User: The target is a VRR-NUC domain-containing protein.

Target sequence: MTELQHQQAVIKWSKQPHIREKWPLLKLLYHIPNERKCSEVMGRLLKLAGLKRGVPDLFLPVARGEYHGLYIEMKTPTGTTSDDQDWWIIELTDQGYFCEVCHGWQSAVRVLEWYMGLGHVD

Starting nanobody, numbered sequentially along the chain: QVQLQESGGGLVQAGGSLRLSCTTSGFTFSLRGLSWFRQAPGEEREFVGAIKLNDGYTDYADSVKGRFTISRDNAKNTFYLQMNSLKTEDTAVYYCAAAQYSTDRYYRESLFDYWGQGTQVTVSS

Folding the sequences together gives this model.
Amino acid sequence: MTELQHQQAVIKWSKQPHIREKWPLLKLLYHIPNERKCSEVMGRLLKLAGLKRGVPDLFLPVARGEYHGLYIEMKTPTGTTSDDQDWWIIELTDQGYFCEVCHGWQSAVRVLEWYMGLGHVD
Amino acid sequence: QVQLQESGGGLVQAGGSLRLSCTTSGFTFSLRGLSWFRQAPGEEREFVGAIKLNDGYTDYADSVKGRFTISRDNAKNTFYLQMNSLKTEDTAVYYCAAAQYSTDRYYRESLFDYWGQGTQVTVSS
Repeated sequence: MTELQHQQAVIKWSKQPHIREKWPLLKLLYHIPNERKCSEVMGRLLKLAGLKRGVPDLFLPVARGEYHGLYIEMKTPTGTTSDDQDWWIIELTDQGYFCEVCHGWQSAVRVLEWYMGLGHVD
Repeated sequence: QVQLQESGGGLVQAGGSLRLSCTTSGFTFSLRGLSWFRQAPGEEREFVGAIKLNDGYTDYADSVKGRFTISRDNAKNTFYLQMNSLKTEDTAVYYCAAAQYSTDRYYRESLFDYWGQGTQVTVSS
């Protein structure tokens, strides 16, 4: 499976009726615009509009426990993060977000299930 | 916060095996990765291997691949470094370290907020 296919599997999982009934706020899980293949002209336009290299792939803007939200960096089982991705993860973690690099869609689902089970922010 | 304690070091003959333990306590739920480092006298500390806490993915320095294995026991909050086919150049103080950041680069010492005191491993010829 490609990285995109793994990411699509996470989104598909989040839309299952029994999952959405258990955790309705998973409707807020979304793909952050980040690097993608496009023409050089379109790539420049997207950067002018605020697209940034290395931002994590998925964001859940739902506060749980001490965290302001959950960021997920999707990887294939053999993929590795870049320096830009590591920088974002460190900065976002320091700002009070839970950030996780997930190798494969099942890893991401486990993180989402764990995160949604945390208490509300005190 | 988080406290780490290594144990299991000692003297072993070349070709032998040894298992190190790293017991974690405190706010361990915040941890994302654990690495083993080692330092021989007069040398820089070097990466040995790492385990990611969310999925158990492991990575190793080339010098120990195939000889060393990291595992964990969640019930005991303990991580292990199984060292097989030991060589005299494996002689060092071994440290475990834990990080709060998710990354694929647990060979970078700057990512680690918590360190154990170290345990001596001596491999005799």

Expert: None of these binders has been made or assayed; structures and outcomes alike are predictions.

User: How does the binder mutant S102T/R105F fare?

Expert: In CDR3, S102 contacts target E100 and V101, while R105 forms salt bridges with target D83 and D86 and hydrogen-bonds to the backbone of T81 and S82. The mutant scores far below the starting design, which remains the incumbent. No reliable pose emerges. Losing a positive charge beside two aspartates is a plausible cause, but the two edits cannot be separated.

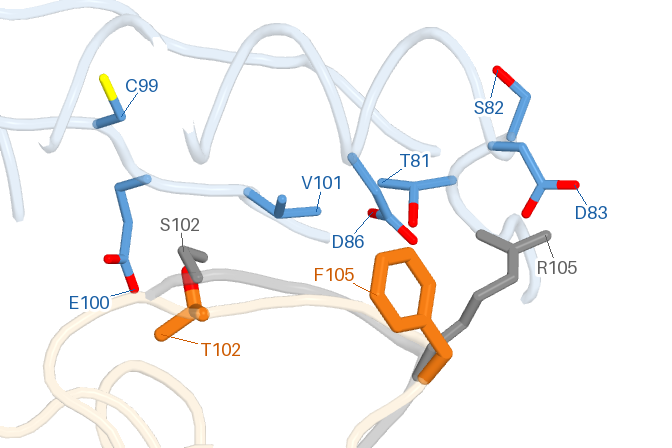
S102T/R105F is overlaid on the earlier pose, with old side chains gray, new ones orange and target residues, including D83, D86 and E100, blue. Dashes in these pictures mark polar contacts in a single prediction; the text follows the consensus of the predictions, so the two can differ.

User: What about R32Y?

Expert: R32, in CDR1, lies against target F98 and pairs with E100. This mutant scores below the incumbent. The tyrosine touches target F98, C99 and E100 and hydrogen-bonds to the C99 backbone, but cannot form a salt bridge. Binder R108 also loses its bridge to target D83, so weaker charge pairing may outweigh the new contacts.

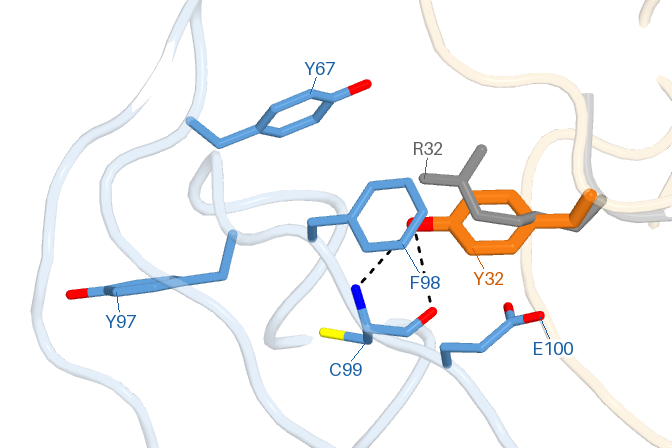
R32Y is shown with target F98, C99 and E100.

User: And Y101A/S102A?

Expert: Y101, in CDR3, rests on target I90, T93 and D94 and hydrogen-bonds to D94; S102 bonds to the backbone of target V101. The pair scores below the incumbent and cannot be placed with confidence. Alanines remove a ring and both hydroxyls, probably costing packing and hydrogen bonds, though each edit's share is unknown.

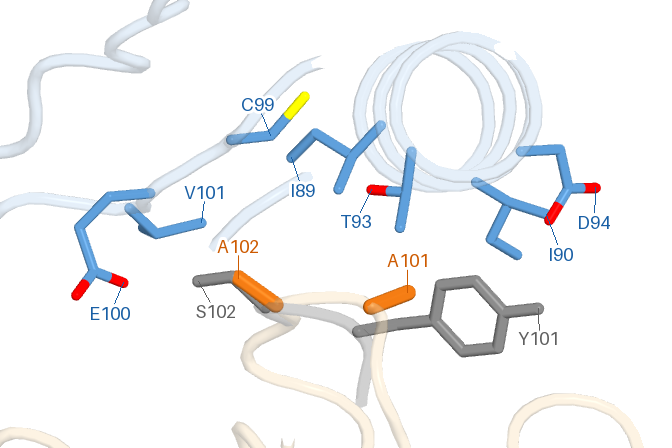
Y101A/S102A appears with target I90, T93, D94, E100 and V101.

User: What does Y101N do?

Expert: It replaces only the tyrosine lying on the target helix at I90, T93 and D94. The result scores far below the incumbent, with no dependable pose. Asparagine is probably too small and polar to cover that surface. The contacts do not explain why it fares worse than the double alanine mutant.

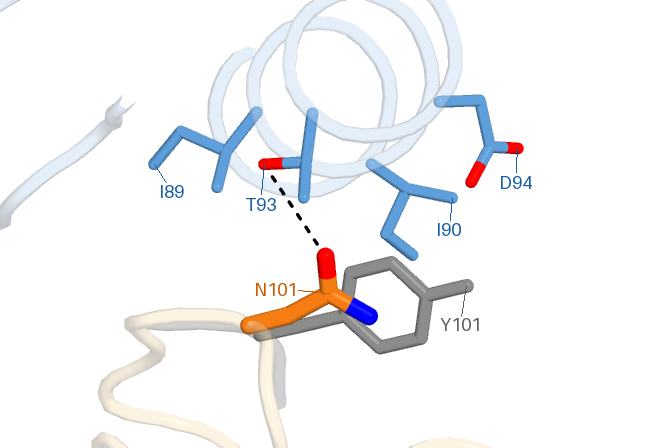
Y101N is drawn beside target I89, I90, T93 and D94.

User: How about R32N?

Expert: This changes the arginine touching target F98 and E100, and it scores far below the incumbent. Its placement is uncertain. Asparagine lacks both arginine's charge and the broad surface that tyrosine offers F98, which may explain the steeper fall.

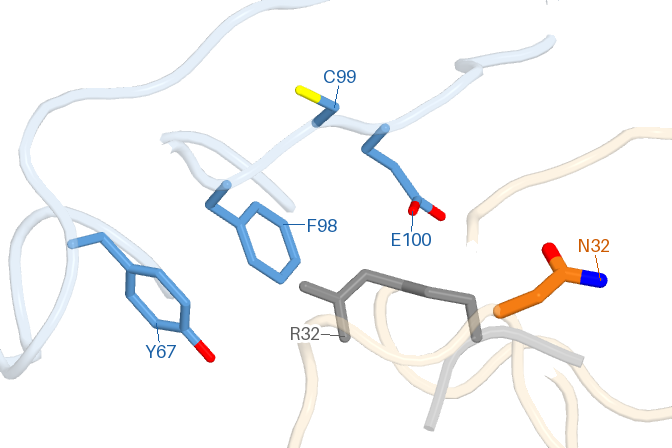
R32N is shown near target Y67, F98 and E100.

User: What happens with Y57R?

Expert: Y57, in CDR2, has no consistent contact with the target. The mutant scores above the incumbent and takes its place. R57 hydrogen-bonds to the backbone of target P77 and lies against H103, while binder F29 gains contact with target E66. Arginine's reach and hydrogen-bond donors seem to put an idle position to work.

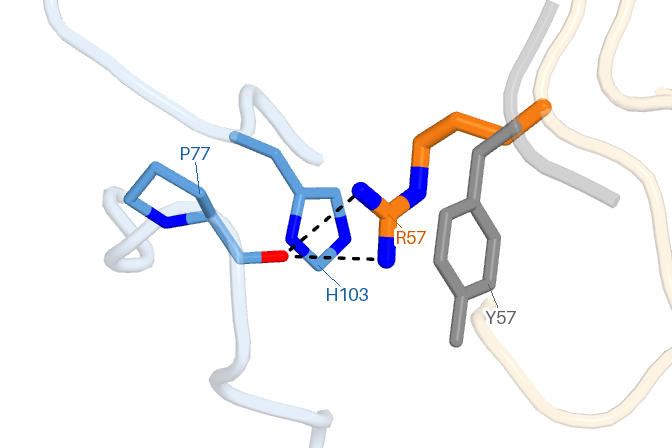
Y57R appears with target P77 and H103.

User: And D104A, on top of Y57R?

Expert: D104, in CDR3, touches target T80 and hydrogen-bonds with T81 and H103. Alanine scores above the incumbent, so this edit is carried forward too. A104 keeps the bond from its own backbone to target T81 and nestles against T80 and T81. Binder K52 trades a hydrogen bond to target H103 for a salt bridge with E100 and contacts with V101. Removing the carboxylate may free that lysine and better suit an acidic site.

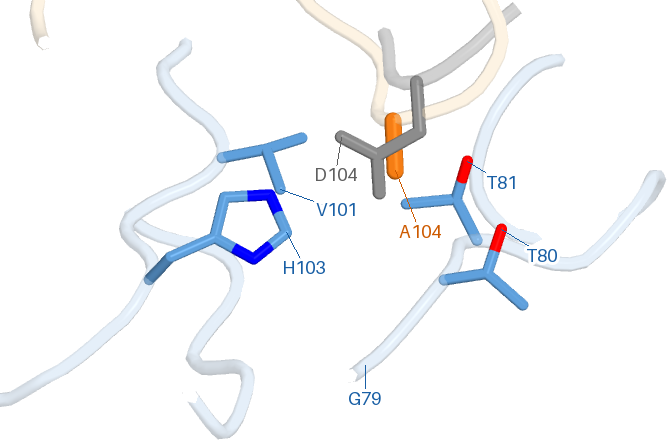
D104A is drawn with target T80, T81, V101 and H103.

User: What comes of F29S/R105L?

Expert: F29, in CDR1, now only grazes target Y67, whereas R105 engages T81, S82, D83 and D86. This mutant scores far below the incumbent and has no trustworthy pose. Leucine cannot supply arginine's salt bridges or side-chain hydrogen bonds, a likely cost, although F29S may contribute.

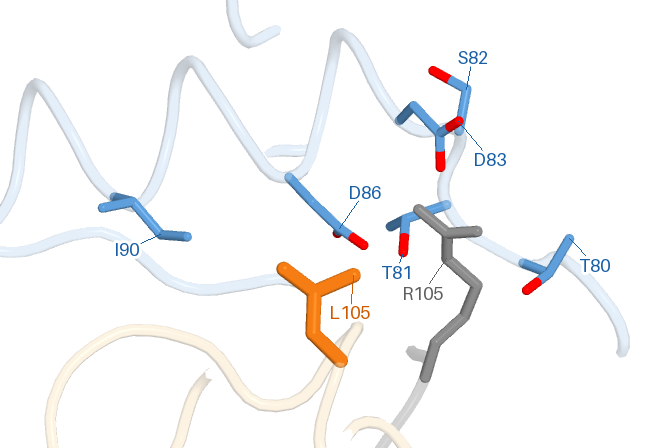
R105L is overlaid on the earlier pose beside target T81, S82, D83 and D86.

User: How does N54Q/R105Y compare?

Expert: N54, in CDR2, rests against target E100, and R105 bridges to target D83 and D86. Together the edits score far below the incumbent, leaving the binding geometry unresolved. Every mutant lacking R105 so far falls sharply, which suggests the aspartates need its charge, but each also carries a second edit.

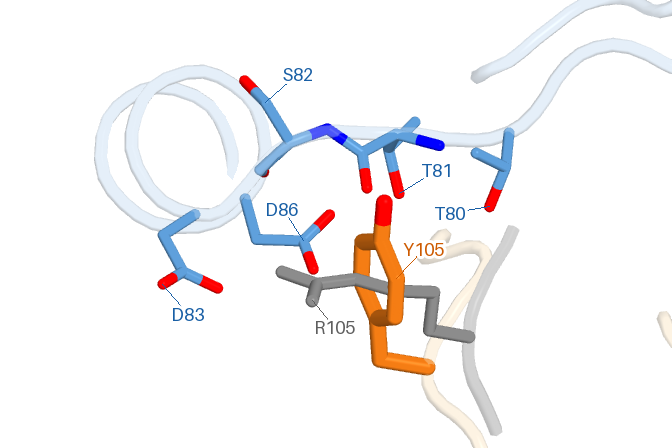
R105Y is superimposed on the earlier pose near target T81, D83 and D86.

User: What about R108H?

Expert: In the incumbent, R108 of CDR3 also forms salt bridges with target D83 and D86. Histidine here scores far below arginine. It makes no lasting target contact, and a new hydrogen bond from binder N54 to target E100 does not compensate. Being shorter and mostly neutral, histidine probably cannot engage the aspartates.

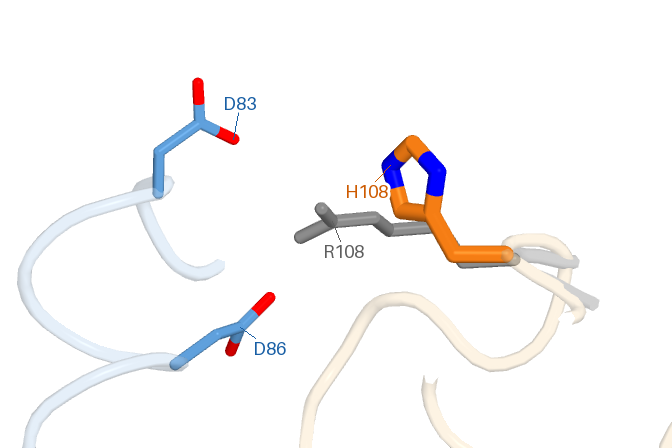
R108H is shown with target D83 and D86.

User: And N54D?

Expert: N54 sits against target E100. The mutant scores far below the incumbent, and no convincing pose is found. Aspartate is nearly the same size as asparagine, so repulsion from the E100 carboxylate is the likely explanation.

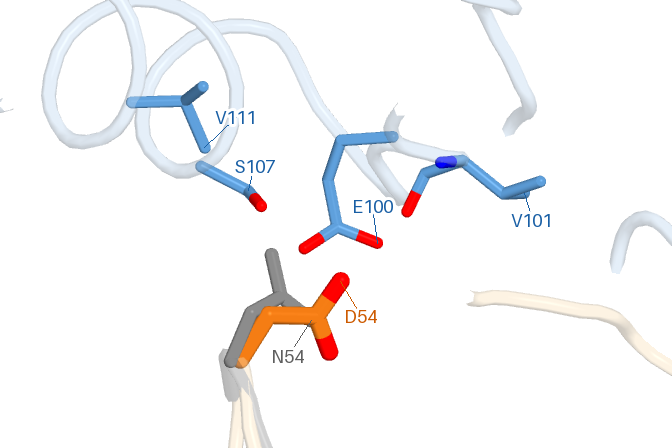
N54D is laid over the earlier pose near target E100, S107 and V111.

User: What does R32K do?

Expert: In the incumbent, R32 leans on target F98 without its earlier salt bridge to E100. Lysine scores far below it and yields no reliable pose. Positive charge alone therefore seems insufficient. Arginine's flat guanidinium group may suit the F98 ring, which would also fit flat tyrosine being the least costly replacement.

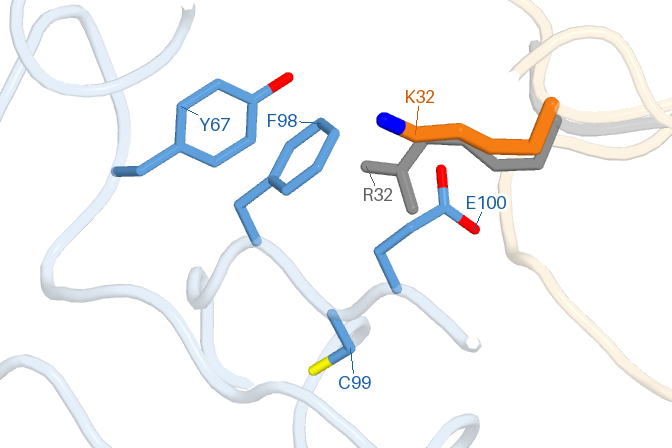
R32K is overlaid on the earlier pose beside target Y67, F98 and E100.

User: How does S30R/N54F fare?

Expert: S30, in CDR1, makes no stable target contact, and N54 touches target E100. Scoring above the incumbent, this mutant replaces it. R30 forms a salt bridge with target E66, while F54 keeps the E100 contact and extends to R110, V111 and W114 on a target helix. Binder K52 loses contact with target H103, and binder D55 comes close to the like-charged target E100. Added hydrophobic packing and the new charge pair plausibly outweigh those costs, though neither edit is tested alone.

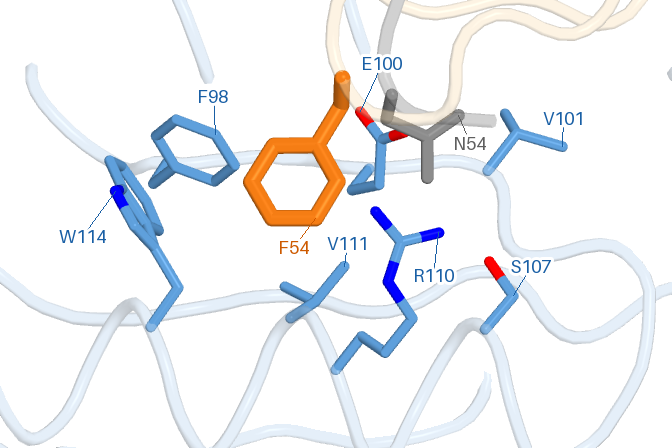
N54F appears with target E100, R110, V111 and W114.

User: What happens with R32Y/L111D?

Expert: R32 lies on target F98, and L111, in CDR3, just brushes target I90. The combination scores far below the incumbent. Y32 still meets F98, but D111 has no steady partner. Binder T103 loses its hydrogen bonds to target T81 and D86, resting against D86 and I89 instead. R32Y is unfavorable alone in the starting design, and an extra carboxylate near an acidic helix may add to the damage.

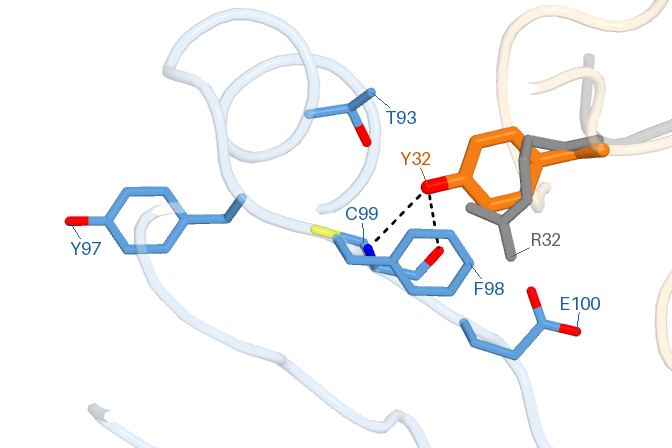
R32Y is drawn with target Y97, F98, C99 and E100.

User: And R30K?

Expert: R30 pairs with target E66. The mutant scores about level with the incumbent, which stays. K30 makes only glancing contact with E66, so that salt bridge appears to matter little. This hints that F54 supplies much of the earlier gain, although lysine does preserve the positive charge.

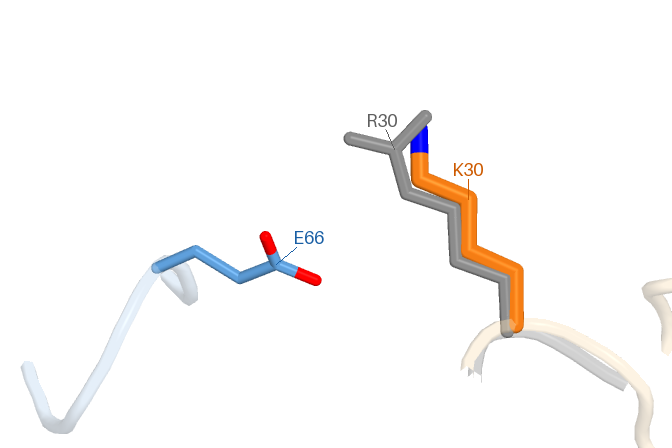
R30K is shown with target E66.

User: Which design ranks highest overall?

Expert: The one carrying S30R/N54F/Y57R/D104A, which scores far above the start and has a confidently predicted interface.

Its sequence: QVQLQESGGGLVQAGGSLRLSCTTSGFTFRLRGLSWFRQAPGEEREFVGAIKLFDGRTDYADSVKGRFTISRDNAKNTFYLQMNSLKTEDTAVYYCAAAQYSTARYYRESLFDYWGQGTQVTVSS

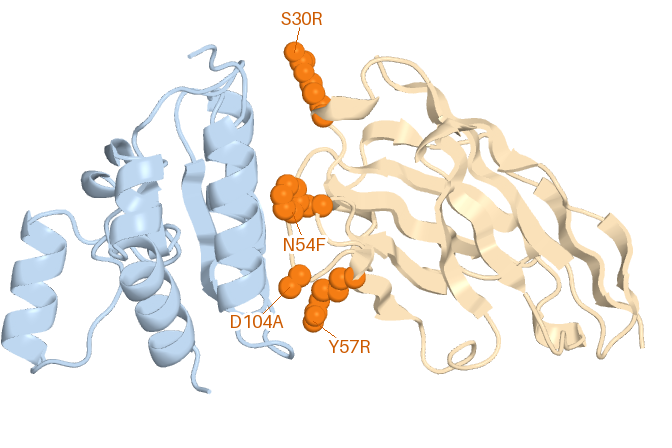
The whole complex shows the target in pale blue and the binder in pale orange, with the S30R/N54F/Y57R/D104A side chains as orange spheres.

User: What does this target want from a binder?

Expert: The predictions favor positive charge facing its acidic residues, and broad side chains on the neighboring nonpolar surfaces. In CDR3, that means arginines at 105 and 108 for target D83 and D86, with the cleaner evidence for R108, and tyrosine at 101 against target I90, T93 and D94. Binder S102 and T103 supply hydrogen bonds, while a small, neutral residue at 104 fits beside target T80 and T81.

In CDR1, the predictions favor arginine specifically at 32, against target F98, whereas position 30 accepts arginine or lysine. In CDR2, K52 pairs with target E100, R57 reaches target P77 and H103, and an aromatic ring at 54 appears to suit target V111 and W114.

They disfavor acidic side chains at binder positions 54 and 104, and possibly 111, as well as shrinking Y101 or replacing the arginines at 32, 105 and 108.